# Fitting a nanobody to a cytoplasmic protein

A lone phenylalanine, the only aromatic residue of the site, sits on a helix among arginines and a lysine. It belongs to a target known simply as cytoplasmic protein.

Target sequence: MNHDVYPDHYLADILRETRTIAIVGASPKPERPSHRVMAFLLRKGYRVIPVNPGHAGRTILDQTVVARLADIDEPVDMVDVFRAAHALPALVDEILALPNPPKAIWGQLSVRDDKAAATAEAAGINVVMDRCPAIEYPRLIG

Starting nanobody: QVQLQESGGGLVQAGGSLRLSCAASGNDYSDFYMGWYRQAPGKEREFVAAIFYRLRTIYADSVKGRFTISRDNAKNTVYLQMNSLKPEDTAVYYCASDFTEYWGQGTQVTVSS

The two are predicted to dock like this:
Amino acid sequence: MNHDVYPDHYLADILRETRTIAIVGASPKPERPSHRVMAFLLRKGYRVIPVNPGHAGRTILDQTVVARLADIDEPVDMVDVFRAAHALPALVDEILALPNPPKAIWGQLSVRDDKAAATAEAAGINVVMDRCPAIEYPRLIG
Amino acid sequence: QVQLQESGGGLVQAGGSLRLSCAASGNDYSDFYMGWYRQAPGKEREFVAAIFYRLRTIYADSVKGRFTISRDNAKNTVYLQMNSLKPEDTAVYYCASDFTEYWGQGTQVTVSS
Repeated sequence: MNHDVYPDHYLADILRETRTIAIVGASPKPERPSHRVMAFLLRKGYRVIPVNPGHAGRTILDQTVVARLADIDEPVDMVDVFRAAHALPALVDEILALPNPPKAIWGQLSVRDDKAAATAEAAGINVVMDRCPAIEYPRLIG
Repeated sequence: QVQLQESGGGLVQAGGSLRLSCAASGNDYSDFYMGWYRQAPGKEREFVAAIFYRLRTIYADSVKGRFTISRDNAKNTVYLQMNSLKPEDTAVYYCASDFTEYWGQGTQVTVSS
């Protein structure tokens, strides 16, 4: 699909259908975007699992941190990506290797790789890039 | 805690302009996200515009091209320039910070025909 512009219903449907979100690139530092977005998503009632190899076993916003997506032992509906755009192809390969891949991959602001997106879409995964769920949610859901 | 104070509301003729201001203060203030919302009588509060880090902006479709959000970092103030106002823009306008965590008291905008 064209990743320059998304229909509002595409974004809204993903946000409404999501229950569990894994945040890749989660941070314990309150000033970081991943931390602020995590706090927002928790306040909206999402189950949020922070992924950070350097903090595995500790907590971020009272949620236990896992080292890798593969360490999550429950269904994940969305992977929210706070990594450099050039890391997205390898992350998509990692996601596709999971026994239960998510329904959506959401690349944060400046996180975009159209080839990686096409790979995930060919496997039936919805992709959003260069957007933030904490910005779209108030606009689309309320 | 963050304190938000809106100003600049008032009565204006259709086709006119207003500039709203939202001044932010407090120990936990962050310039990560500042947004404008509005609530007309008998309706739910709706999103109008937001500005967030790297000066990225987003607008509701109903105001795009007419409203402009901007920020003065030196004053910790966000502005909403509202041009080509219509009677349907009549509402209480609220400023929000940290997405929707903190809210101001609101400022009334009334657009007469």

Every structure and binding effect here, however reasonable it looks, is computed rather than measured. Numbering runs sequentially along each chain, not by an antibody scheme. All changes are in the binder, whose binding loops are CDR1, CDR2 and CDR3. Each variant is made from and compared with the template, the best design so far.

## Variant 1

What is your best estimate: does Y33→K in CDR1 strengthen, weaken or preserve binding?

Prediction: Weakens, by this estimate. An aromatic ring gives way to a flexible, positive chain. Neither the starting design nor this variant can be placed reliably on the target, so no contact explains the loss. Y33 stays.

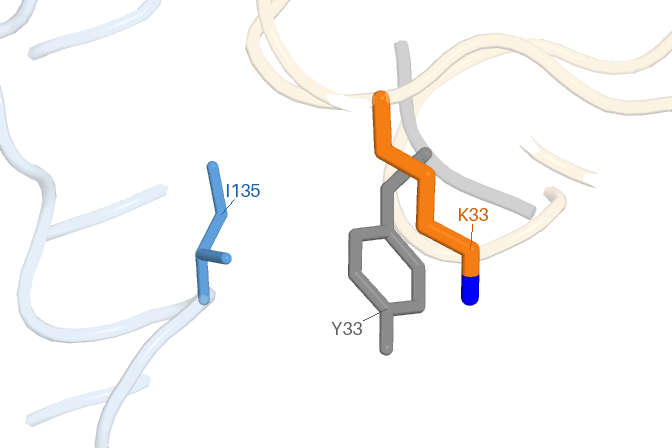
Y33→K with target I135; close-ups show the old side chain in gray, the new one in orange and target residues in blue. Here and below, any dashes link polar atoms that lie close in one sampled model; the description keeps to bonds found in a majority of the models.

## Variant 2

Which bin fits F99→Y in CDR3: stronger binder, weaker binder or no change?

Prediction: Weaker binder. Tyrosine adds a hydroxyl, which can be costly to bury without a partner. With the pose uncertain before and after, that explanation is only a guess. F99 stays.

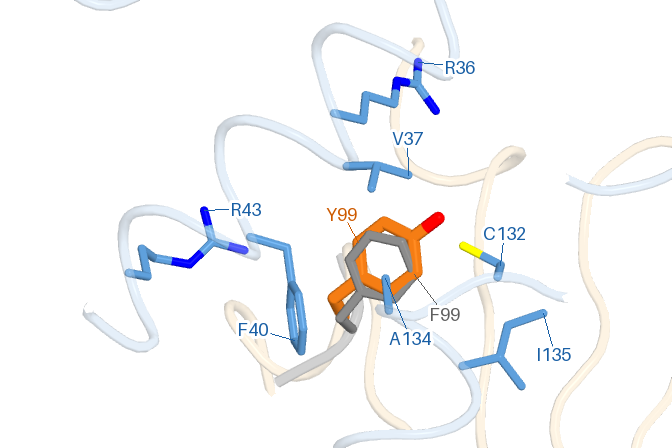
F99→Y with target residues including V37, F40, A134 and I135.

## Variant 3

Should R56→S in CDR2 be considered a gain-of-binding variant?

Prediction: No, it loses binding. Serine gives up arginine's reach and positive charge, but without a dependable pose neither can be tied to the result. R56 stays.

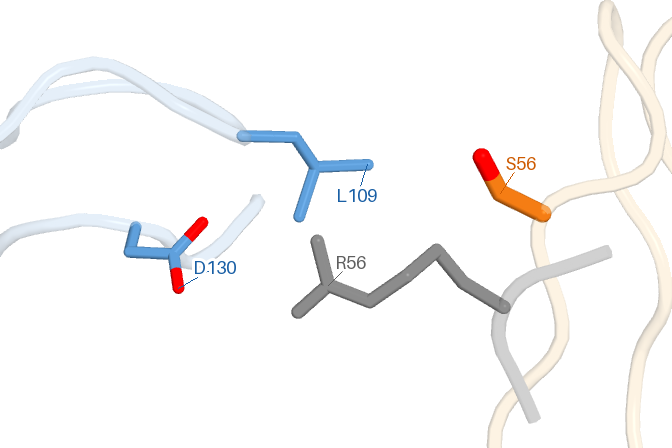
R56→S with target L109 and D130.

## Variant 4

Would R54→N in CDR2 make a stronger or a weaker candidate for binding the target?

Prediction: Weaker, it seems. A short, neutral amide replaces a long, charged side chain. The placement is again too uncertain to supply a reason, and the starting design remains the template.

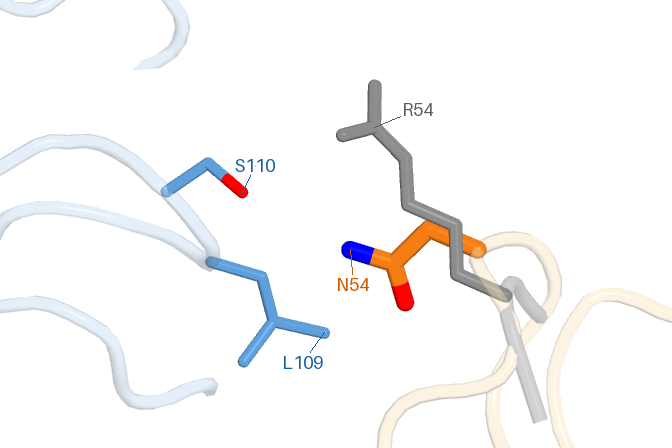
R54→N with target L109 and S110.

## Variant 5

Does E101→L in CDR3 strengthen the binder's hold on the target?

Prediction: Yes, it strengthens binding. A well-defined pose appears, with leucine resting against target A39, F40 and R43. Glutamate might look like the natural partner for an arginine, but the alanine, the ring and the arginine's hydrocarbon stem probably form a patch better suited to a compact nonpolar group. L101 enters the template.

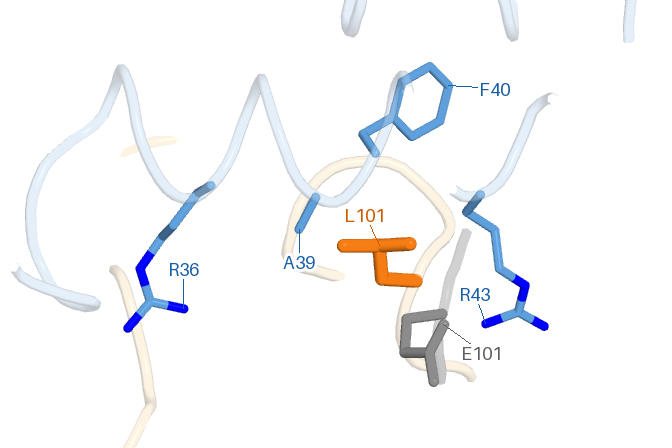
E101→L with target R36, A39, F40 and R43.

## Variant 6

By your best estimate, does T100→Y in CDR3 strengthen, weaken or preserve binding?

Prediction: Weakens it greatly. The template's threonine lies against target P138, whereas with tyrosine the binder has no clear placement. The large ring may not fit where the small threonine does. T100 stays.

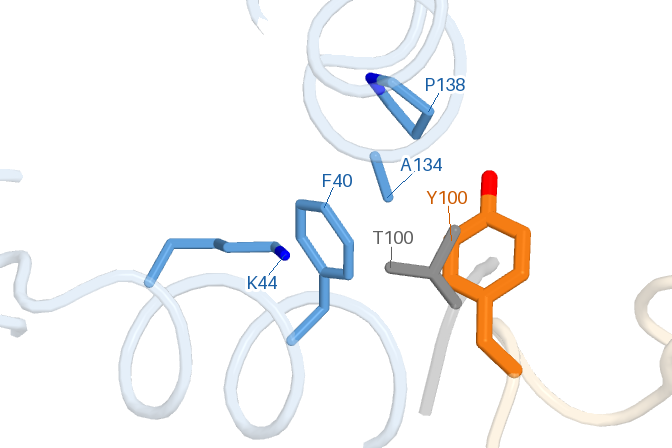
T100→Y with target F40, K44, A134 and P138.

## Variant 7

Where would you sort Y29→F + F32→Y, both in CDR1: stronger binder, weaker binder or no change?

Prediction: Stronger binder. Neither original residue keeps a consistent contact with the target. Now binder F29 grazes target R36, and binder Y32 settles against target P33. Aromatic rings often pack well on proline, which may account for the gain, but the two changes arrive together and neither can take the credit alone. Both enter the template.

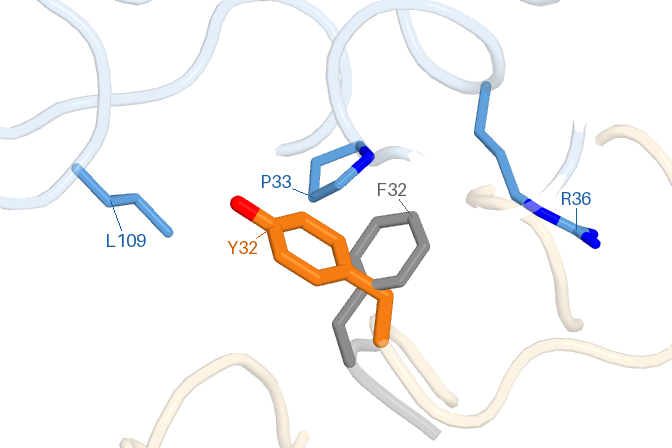
F32→Y with target P33, R36 and L109.

## Variant 8

Does Y32→H + D98→S, in CDR1 and CDR3 respectively, count as a gain-of-binding variant?

Prediction: No, it loses a great deal of binding. In the template, Y32 covers target P33, while D98 lies against target R36 and forms a salt bridge with it. Histidine offers a smaller, more polar ring, serine has no charge, and the pose becomes uncertain. Either change or both could be responsible, and neither is kept.

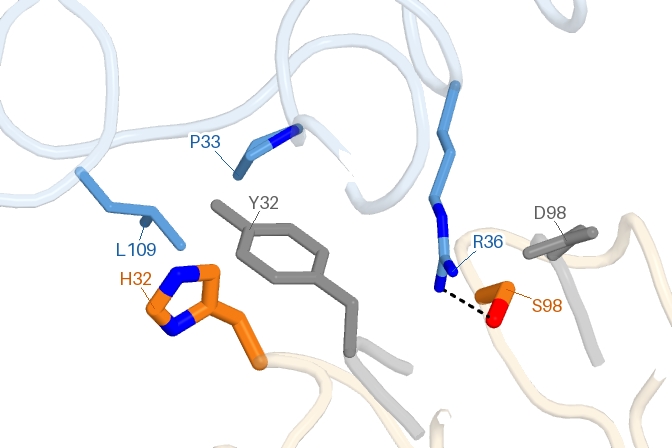
Y32→H + D98→S with target P33, R36 and L109.

## Variant 9

Is R56→Y in CDR2 a stronger or a weaker candidate for binding?

Prediction: Far weaker, it seems. Binder R56 forms a salt bridge with target D130, despite the nearby positive charge of target R131. Tyrosine cannot supply that charge pairing, which plausibly explains why the variant finds no settled position. R56 stays.

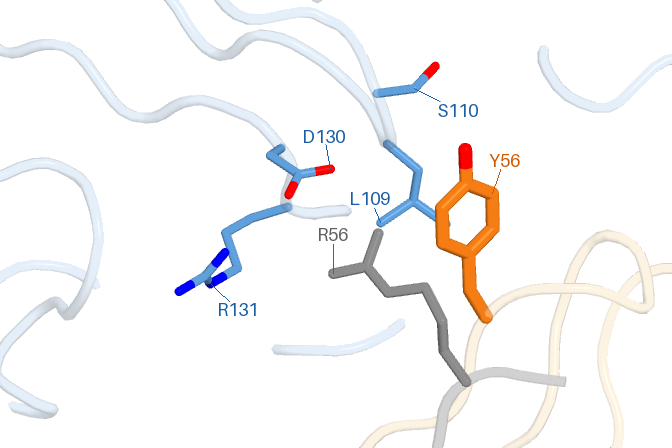
R56→Y with target L109, S110, D130 and R131.

## Variant 10

Does T100→E in CDR3 tighten the binder's grip on the target?

Prediction: Yes, it strengthens binding greatly. Where threonine touches target P138, glutamate lies along target F40 and makes a salt bridge with K44. Its length and charge seem to suit this helix, putting methylene groups against the ring and a carboxylate beside the lysine.

The wider interface shifts too, and may share in the gain. Binder framework residue F47 now meets target P138, binder R56 adds a hydrogen bond to the backbone of target D130, and the backbone of binder F99 hydrogen-bonds to target R43. In exchange, the backbone of binder D28 loses its hydrogen bond to target R36, and F99 leaves target C132. E100 enters the template.

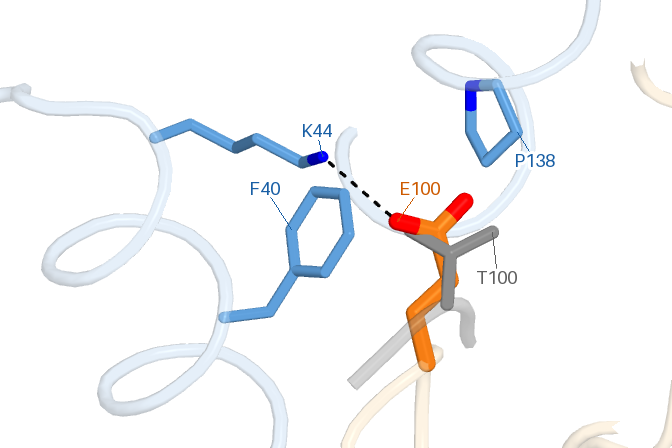
T100→E with target F40, K44 and P138.

## Variant 11

Would you estimate that D98→R in CDR3 strengthens, weakens or preserves binding?

Prediction: Weakens it sharply, by this estimate. Aspartate pairs with target R36, and reversing its charge probably turns attraction into repulsion. The variant has no reliable pose, and D98 stays.

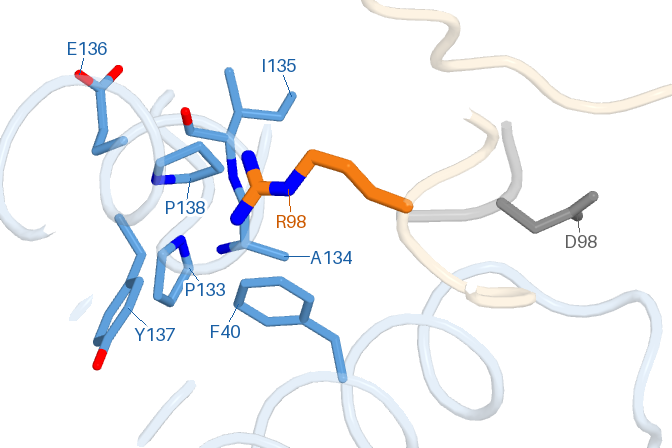
D98→R, laid onto the template's pose, with target residues including F40, A134, I135 and P138.

## Variant 12

Which bin takes Y59→H + F99→P, in CDR2 and CDR3 respectively: stronger binder, weaker binder or no change?

Prediction: Much weaker binder. Binder Y59 only brushes target R139, but F99 nestles among target R36, V37, F40, A134 and I135, with its backbone hydrogen-bonded to R43. The variant cannot be placed with confidence. Proline removes the aromatic ring and constrains the backbone, making it the likelier cause, though neither change is tested alone. Both are dropped.

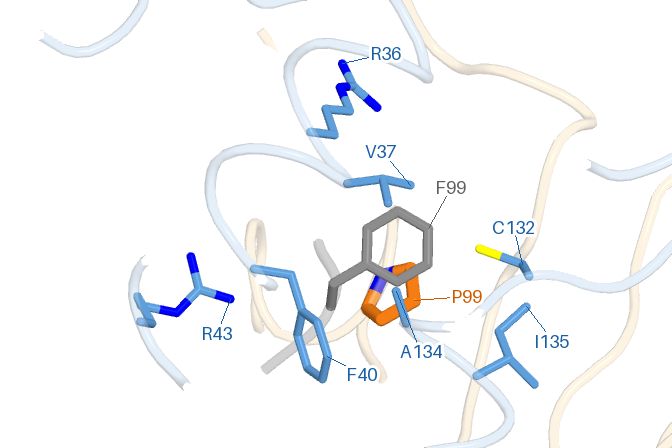
F99→P with target residues including R36, V37, F40, R43 and I135.

## Variant 13

Should E100→I in CDR3 be regarded as a gain-of-binding variant?

Prediction: No, it loses binding heavily. Isoleucine could in principle pack on target F40 as glutamate does, but it cannot form the salt bridge with K44, and no clear pose remains. Nonpolar surface alone appears insufficient here. E100 stays.

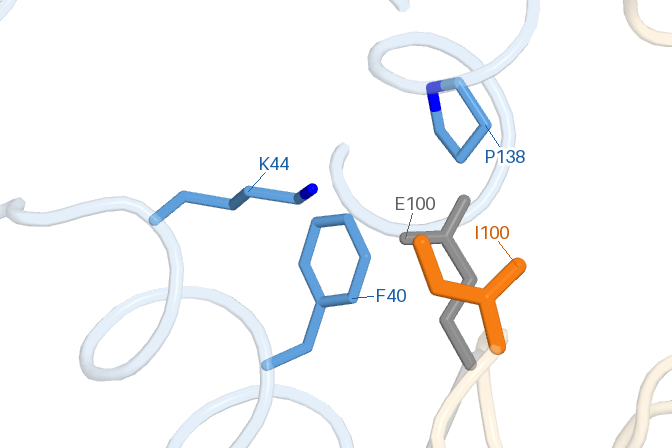
E100→I with target F40, K44 and P138.

## Variant 14

Would R56→L in CDR2 give a stronger or a weaker binding candidate?

Prediction: Much weaker, it seems. Arginine holds target D130 through both a salt bridge and a hydrogen bond to its backbone. Leucine's side chain can make neither, and the placement becomes doubtful. Any relief from repulsion by target R131 is apparently too small to compensate. R56 stays.

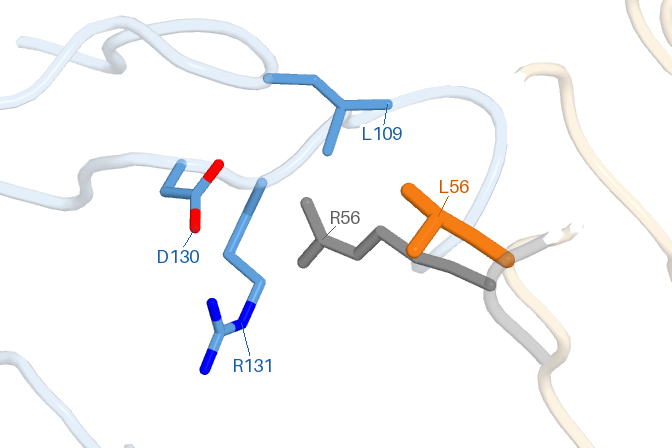
R56→L with target L109, D130 and R131.

## Variant 15

Does E100→H in CDR3 strengthen how the binder holds onto the target?

Prediction: No, binding gets far weaker. The pose that sets glutamate against target F40 and K44 gives way to an uncertain one. Histidine is polar but offers the lysine no negative charge. Since neutral threonine does support a pose, bulk or shape probably also counts against histidine, as against isoleucine and tyrosine. E100 stays.

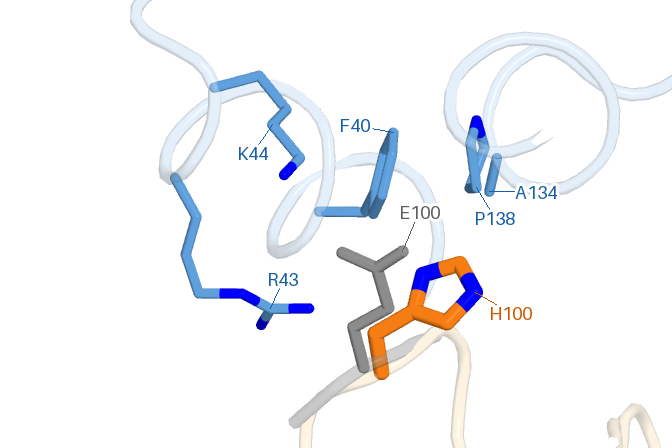
E100→H with target F40, R43, K44, A134 and P138.

## Variant 16

What is your estimate for L101→Y in CDR3: does it strengthen, weaken or preserve binding?

Prediction: Weakens it greatly. The binder keeps a defined pose, but tyrosine merely skims target R43, where leucine sits snugly. Binder S30 also loses contact with target R36, and binder Y37 with target P138, although binder F99 regains target C132. The larger, stiffer side chain may disturb how the whole binder sits. L101 stays.

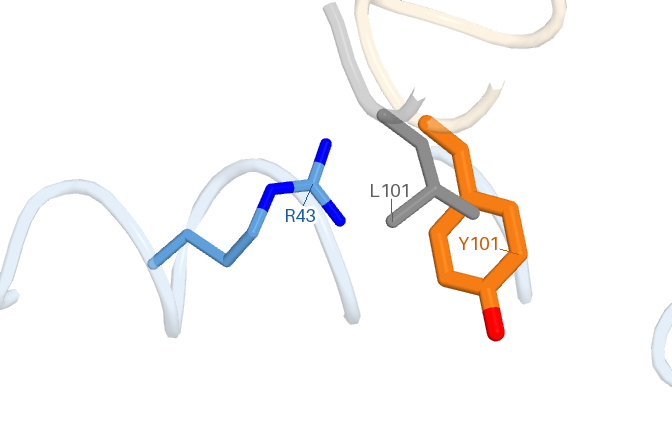
L101→Y with target R43.

## Variant 17

Is D98→M in CDR3 a gain-of-binding variant?

Prediction: No, it loses binding by a wide margin. Methionine cannot replace the salt bridge to target R36, and the pose is no longer dependable. Because a neutral replacement suffers as well as a positive one, the negative charge itself seems to matter, though both are also longer than aspartate. D98 stays.

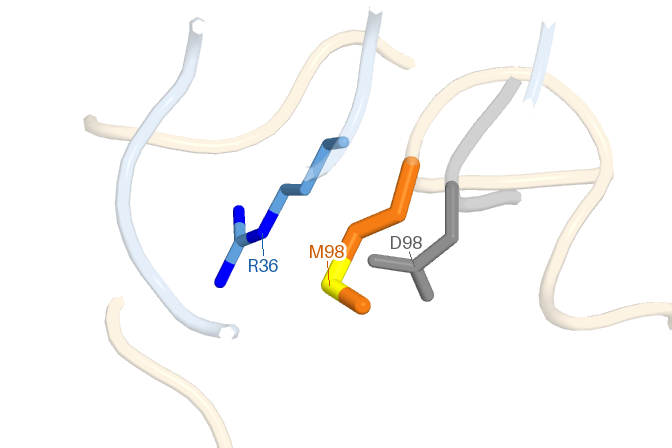
D98→M with target R36.

## The resulting design

The best design is variant 10, which carries Y29→F + F32→Y + T100→E + E101→L. It is predicted to bind far better than the starting nanobody, and its interface is modelled with confidence.

Final sequence: QVQLQESGGGLVQAGGSLRLSCAASGNDFSDYYMGWYRQAPGKEREFVAAIFYRLRTIYADSVKGRFTISRDNAKNTVYLQMNSLKPEDTAVYYCASDFELYWGQGTQVTVSS

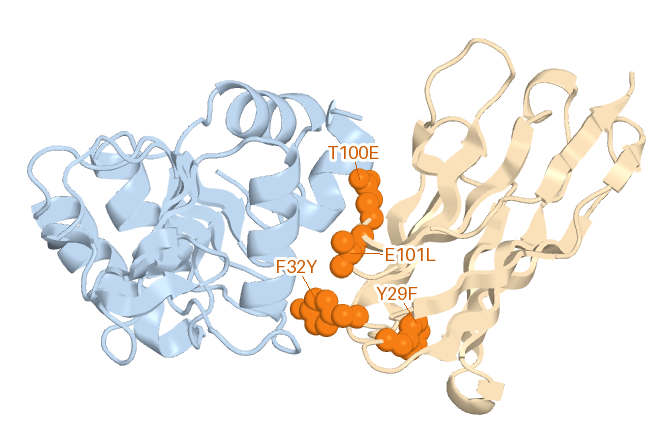
The whole final complex, with the target in pale blue, the binder in pale orange and side chains that differ from the start as orange spheres.

## What this target wants from a binder

The predictions favor a CDR3 that combines nonpolar packing with well-placed acids. A phenylalanine at binder position 99 fits among target V37, F40, A134 and I135. On either side, aspartate at 98 pairs with target R36 and glutamate at 100 with target K44, while leucine at 101 rests on target R43. In CDR2, they favor arginine at 56 to reach target D130.

Mostly aromatic side chains complete the modelled interface. Binder Y32 meets target P33 and L109, and binder Y33, F52, Y53 and I58 together cover target L109, I135 and R139. Framework residues Y37 and F47 lie against target P138. Most of these are never changed alone, so their individual worth is less certain.

The predictions argue against removing the charge at binder positions 56, 98 or 100, reversing it at 98, or putting an aromatic ring at 100 or 101. They also favor leaving binder Y33, R54 and F99 as they are.